Q: How does a binder cover exposed hydrocarbon while satisfying the charged groups beside it? That is the problem on this SpoIIAA-like protein from Pontibacter, where a partly greasy helix adjoins a strand.

The target is: MNHYKDNYCHISYLPDTNQIYLKWHLPPCESKLIHCYEKGFEMAIKNQAVSWVTDNSIGFQPDLSMQRALAQLAASRMKYTSLKRFARVTPMDVFQELLTHKILNQINDLTVTTIEYEVFHNSKDAQVWCAQLNLLSVN

The starting 72-residue minibinder is: SPRAFLRGLTPEQRAEHMRFLRRALPALQRIAARTGDPEVIRAVAAIEDYLRDPDSPSDPEFLQRAYDELKN

A model of the two together, with the target as the first chain:
Amino acid sequence: MNHYKDNYCHISYLPDTNQIYLKWHLPPCESKLIHCYEKGFEMAIKNQAVSWVTDNSIGFQPDLSMQRALAQLAASRMKYTSLKRFARVTPMDVFQELLTHKILNQINDLTVTTIEYEVFHNSKDAQVWCAQLNLLSVN
Amino acid sequence: SPRAFLRGLTPEQRAEHMRFLRRALPALQRIAARTGDPEVIRAVAAIEDYLRDPDSPSDPEFLQRAYDELKN
């Protein structure tokens, strides 16, 4: 499947840029958060996506339990993906940016591979930054 | 007070706090340069000041909040 949608999130595989795009529409509970990220990782593995954008422009803040669960899920699945870049779209909030760094450090500490990451305040900039991988790897 | 909070950290807690901030700093510097967001620019300055001289933080309230986010 190259598309997943429920009331909480919308996940698409974008073949032109080899990218997973996940957009949150409503703040999830922990089980929904994990379910949606599981769908995203399944899609990333199947399509060999090289980048991932999580659009959290609604600005929900995962609690500590959610952060740990997400980091453990990502660490367990990352080795099966082709992902090289991860971008998160957040509101203008320095603590949202710190939170992203914390979660990605937890993932990188649990794996032997590192992923480049950046925080953006709009989805277009995030997608453009992720698309730069195609220029470096194909040309 | 936020300054008293930072003075009360054990050496281990301070090292963890500073390590987290040092690892985050390059990403925040890139965001500051890309966006010009005054809040991010102030955060970068606060982190740089703390890493340079932990006994004289310019923004202890920010640093305490960052510690709380690290541990919560």

A: Binder helix 4 faces the target's nonpolar Val94, Phe95 and Leu98, while helix 2 runs past target Glu97 and His101 to the strand at Glu118 to Phe120. All structures and outcomes here are computed, with no experiment behind them.

Q: Does the binder change I31S favour or disfavour binding?

A: It strongly favours predicted binding and is kept. In helix 2, Ile31 rests against target Glu97 and Val119, whereas serine hydrogen-bonds to Glu97. A hydroxyl probably suits that carboxylate better than hydrocarbon does. Binder Glu39 also gains a hydrogen bond to the target's Val94 backbone.

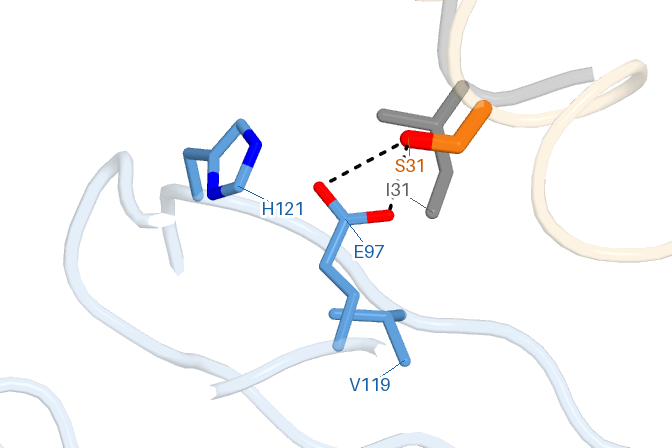
I31S near Glu97, Val119 and His121, with the old side chain gray, the new one orange and target residues blue. Dashes in these pictures mark polar contacts in a single prediction; the description keeps to bonds found in a majority of the models.

Q: Does L28G at least match the best design so far?

A: No, it is predicted to fall far short. Leu28 in helix 2 leans on target Glu97, but the variant cannot be placed reliably. Glycine may both remove packing and loosen the helix.

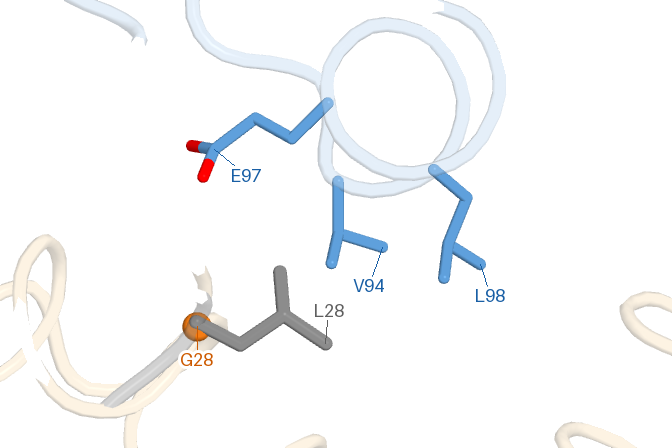
L28G laid onto the earlier design's pose, near target Val94, Glu97 and Leu98.

Q: Is binding better after R23E?

A: Not better; it is predicted to be about unchanged. Arg23 in helix 2 contacts target Asn105 and forms a salt bridge with Asp109, while glutamate only grazes Asn105. The bridge seems dispensable, but a tie leaves the best design so far in place.

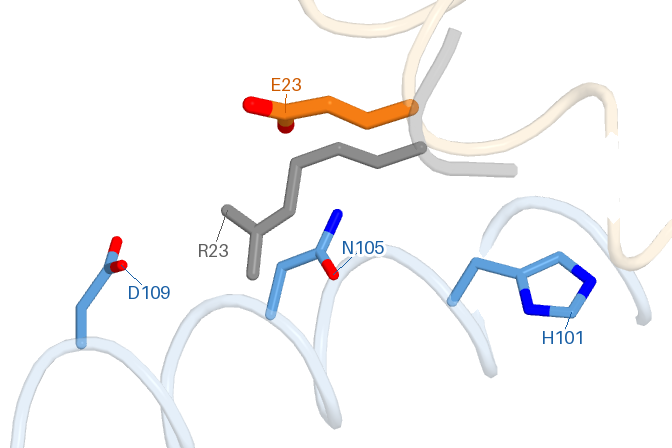
R23E near target His101, Asn105 and Asp109.

Q: Which way does affinity move with R23N plus A66W?

A: Sharply downward, in the prediction. Asn23 gives up the bridge to target Asp109. In helix 4, tryptophan presses on target Phe95 and Leu98, which alanine only brushes, and binder Glu39 loses its hydrogen bond. Since R23E is tolerated, crowding by tryptophan is plausible, though neither change is isolated.

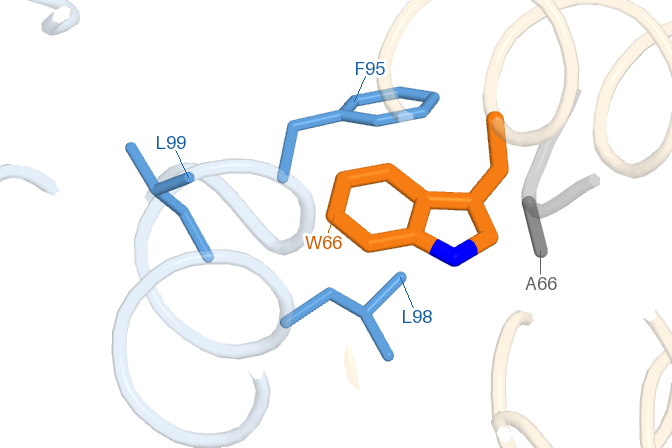
A66W near target Phe95, Leu98 and Leu99.

Q: True or false: E69Y changes binding very little.

A: True, as modelled. In helix 4, both residues touch target Phe95 and hydrogen-bond through their backbone to Lys102. Tyrosine adds packing and a hydrogen bond with target Gln61, perhaps offset by the loss of binder Glu39's hydrogen bond.

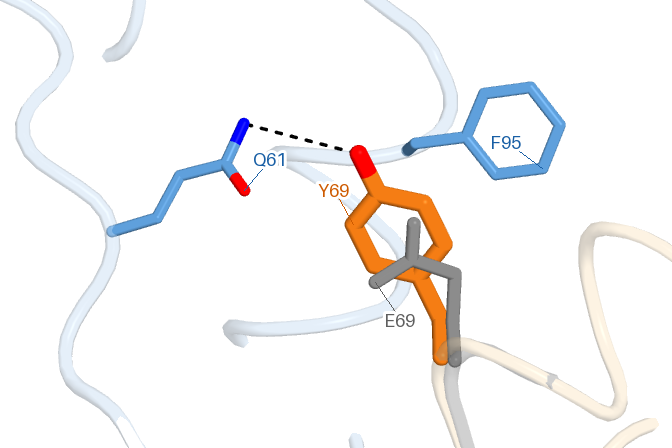
E69Y near target Gln61 and Phe95.

Q: Is F20V with E69L a gain-of-binding variant?

A: No, the predicted effect is neutral. Shrinking Phe20 in helix 2 removes its contacts with target Leu98 and Lys102, while Leu69 reaches target Leu99 as well as Phe95. Binder Leu70 trades a backbone hydrogen bond for packing. Gains and losses may cancel.

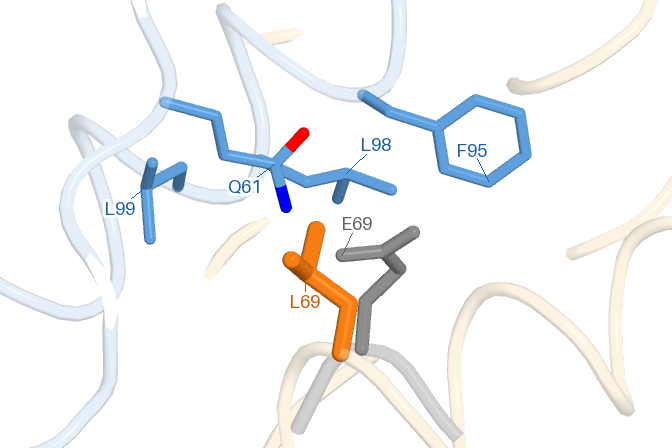
E69L near target Gln61, Phe95, Leu98 and Leu99.

Q: Does R34A favour or disfavour binding?

A: It heavily disfavours predicted binding. Arg34 in helix 2 holds the target strand through a salt bridge to Glu118, a hydrogen bond to the Val119 backbone and packing against Phe120. Alanine keeps none of these, which suggests that an anchor is lost.

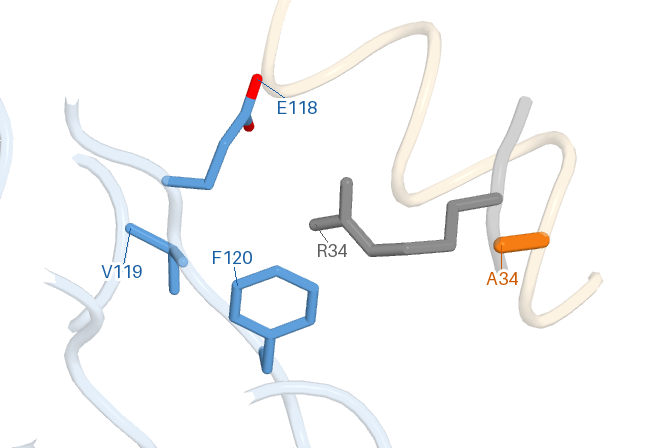
R34A near target Glu118, Val119 and Phe120.

Q: Does A27H with D37S clear the bar set by the best design so far?

A: Yes, it is predicted to surpass it, and both changes join Ser31. Ala27 in helix 2 scarcely reaches the strand. Histidine lies against target His101 and Tyr117 and hydrogen-bonds to Glu118 and the Tyr117 backbone. In the binder loop, Ser37 removes a negative charge near target Glu97. Either change could account for the gain, which comes even though binder Arg34 loses its salt bridge.

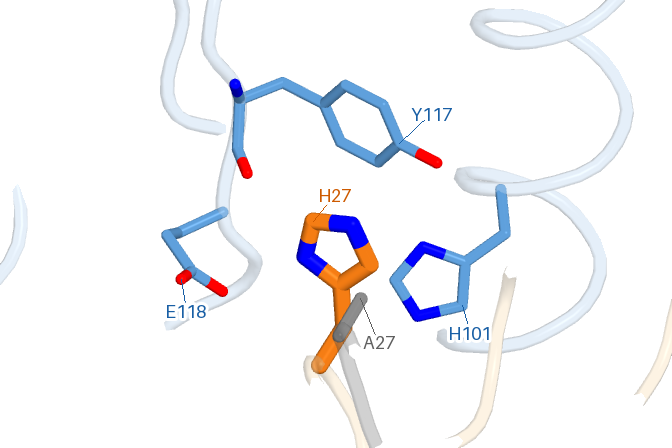
A27H near target His101, Tyr117 and Glu118.

Q: Is binding better after E69V?

A: Better, yes, by prediction, and valine is kept. It extends the contact with target Phe95 to Leu98 and Leu99, retaining the backbone bond to Lys102. A compact nonpolar side chain seems to fit this patch better than glutamate or tyrosine. Leucine's own effect is unknown, since it comes paired with F20V.

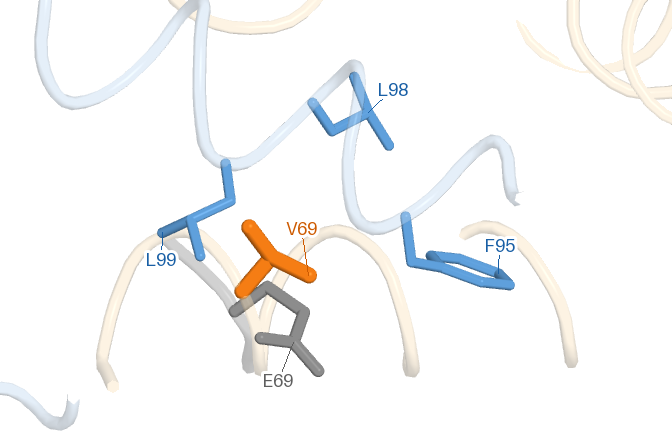
E69V near target Phe95, Leu98 and Leu99.

Q: Where does affinity move with K71M?

A: Computed affinity stays about where it is. In helix 4, either side chain only skims target Leu64 and Lys102, so the charge appears to matter little.

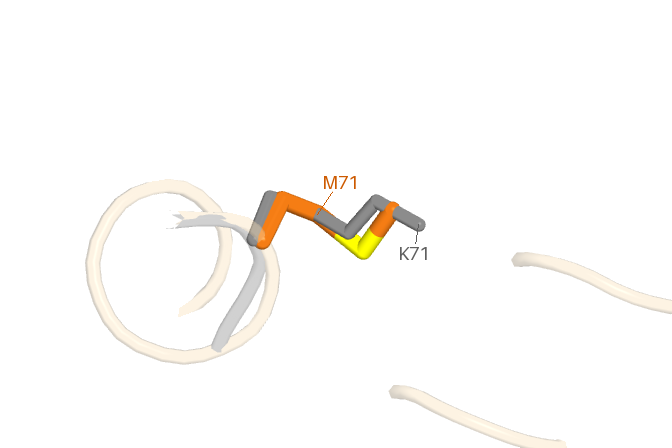
K71M on the binder.

Q: True or false: L28F makes little difference to binding.

A: True, according to the prediction. Leucine contacts target Glu97, and the ring adds Val94, Leu98 and His101. However, binder Phe62 loses its contact with target Leu98, so packing may simply be redistributed.

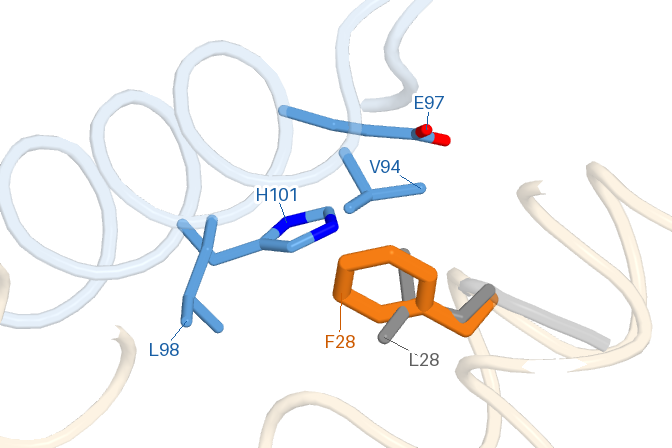
L28F near target Val94, Glu97, Leu98 and His101.

Q: Should K71V count as a gain in binding?

A: No, it is modelled as neutral. Like lysine, valine hardly reaches target Leu64 and Lys102.

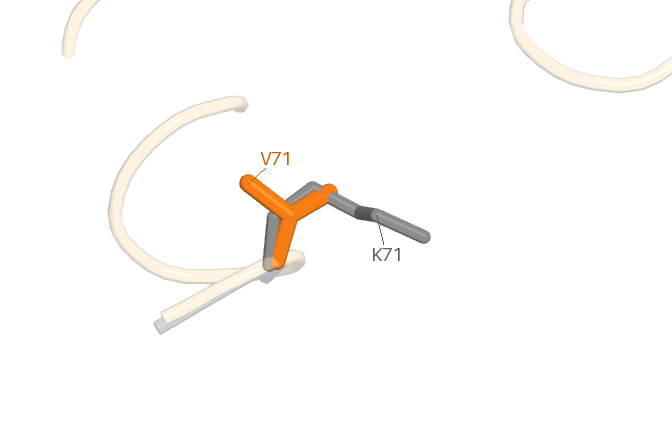
K71V on the binder.

Q: Does M18A help or hinder binding?

A: It is expected to do neither. This helix 2 position has no lasting target contact with either side chain.

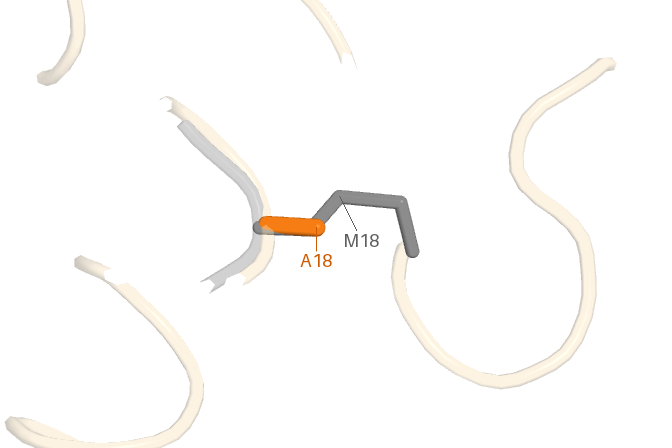
M18A on the binder.

Q: Is S31T at least as good as the best design so far?

A: Yes, it is a predicted match, though serine stays. Threonine preserves the hydrogen bond to target Glu97, supporting the idea that the hydroxyl is what counts. Extra packing there and a restored salt bridge from binder Arg34 bring no clear net benefit.

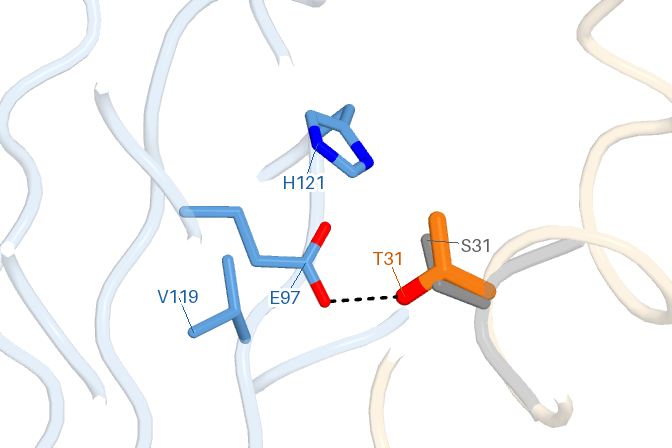
S31T near target Glu97, Val119 and His121.

Q: Is binding better after L28V with R34F?

A: No, it is predicted to be much worse. Val28 largely withdraws from target Glu97. Phe34 touches target Asp125 in place of Val119 and Phe120, and its ring cannot supply arginine's hydrogen bond. That echoes R34A, although this round does not separate the two changes.

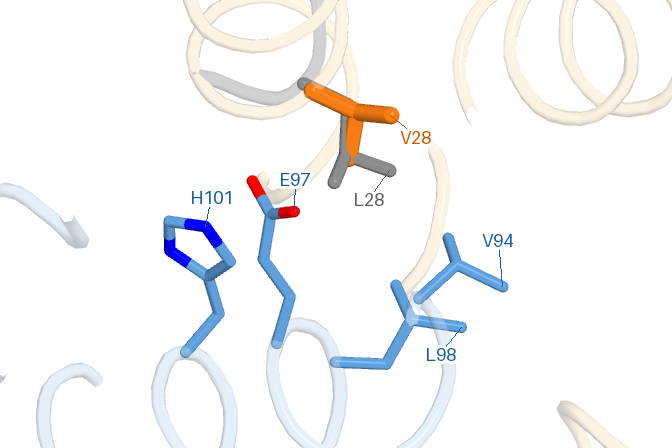
L28V near target Val94, Glu97, Leu98 and His101.

Q: Which direction does affinity take with H17L plus K71V?

A: Neither; modelled affinity holds roughly level. Position 17 in helix 2 has no stable target contact before or after, and position 71 stays at the fringe of target Leu64 and Lys102.

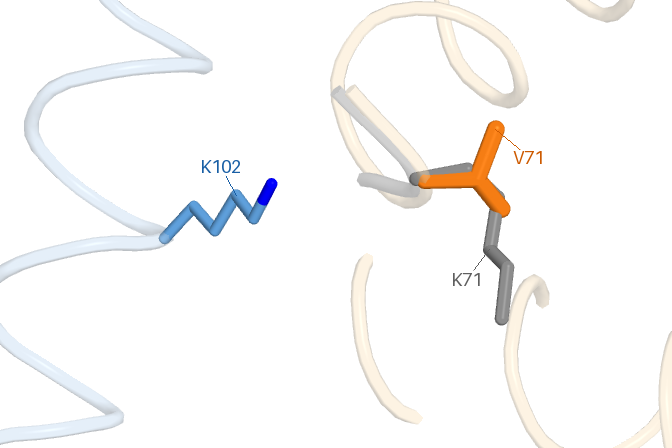
K71V near target Lys102.

Q: True or false: V40Y with R65Y changes binding very little.

A: True, as computed. Val40 in helix 3 just brushes target Glu97. Tyrosine spreads over target Met92 to Val94 and hydrogen-bonds to Glu97, His121 and the Asp93 backbone. Tyr65 in helix 4 keeps arginine's contact with target Phe95. The contacts do not explain why this richer interface fares no better.

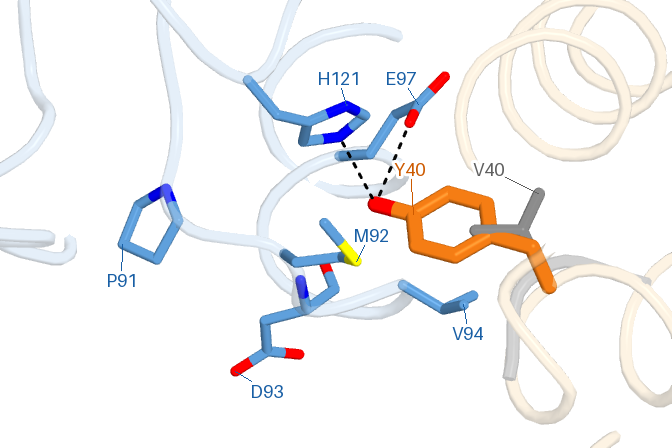
V40Y near target Met92, Asp93, Val94, Glu97 and His121.

Q: Should A66P be considered a gain-of-binding variant?

A: No, it suffers a large predicted loss. Proline settles against target Leu98, which alanine only grazes, but it lacks the backbone amide hydrogen that a helix relies on. It probably distorts helix 4.

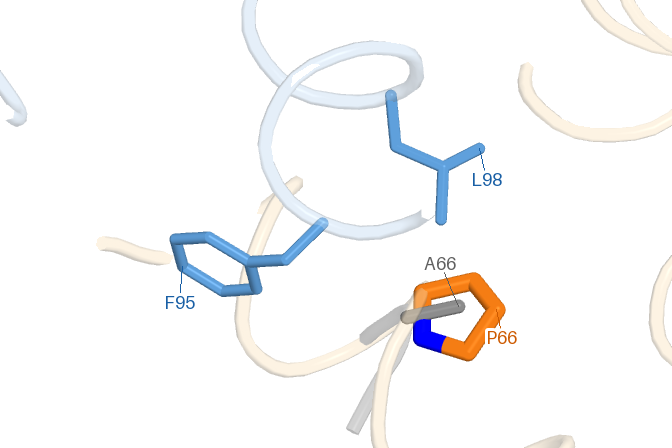
A66P near target Phe95 and Leu98.

Q: Which design ranks highest overall?

A: The one carrying A27H, I31S, D37S and E69V. It ranks far above the start and has a confidently predicted interface.

Its sequence is: SPRAFLRGLTPEQRAEHMRFLRRALPHLQRSAARTGSPEVIRAVAAIEDYLRDPDSPSDPEFLQRAYDVLKN

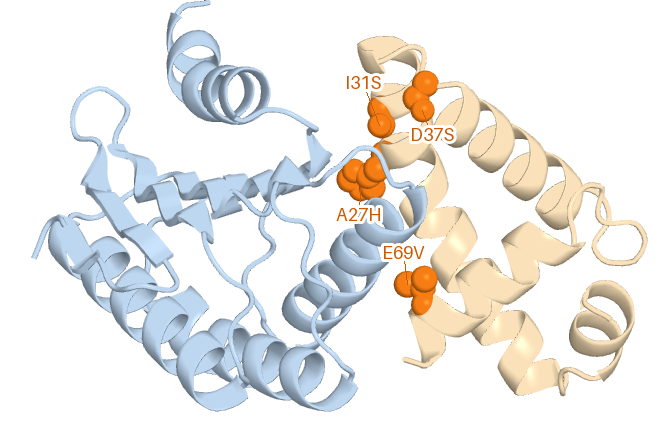
The final complex, with the target pale blue, the binder pale orange and side chains that differ from the start as orange spheres.

Q: What does this target want from a binder?

A: The predictions favour polar partners around target Glu97 and the strand. That means a small hydroxyl side chain at binder position 31 and arginine at 34 to reach the target's Val119 backbone. Binder His27 and Ser37 are favoured as a pair. Over target Phe95, Leu98 and Leu99, they favour nonpolar cover, with binder Val69 alongside Phe62 and Phe20. Leucine or phenylalanine serves at binder position 28.

Binder positions 17, 18 and 71 tolerate the changes tried, and the salt bridge from 23 seems optional. The predictions argue against glycine at 28, against replacing Arg34, and against proline or, less certainly, tryptophan at 66. Added contacts alone do not ensure better predicted binding.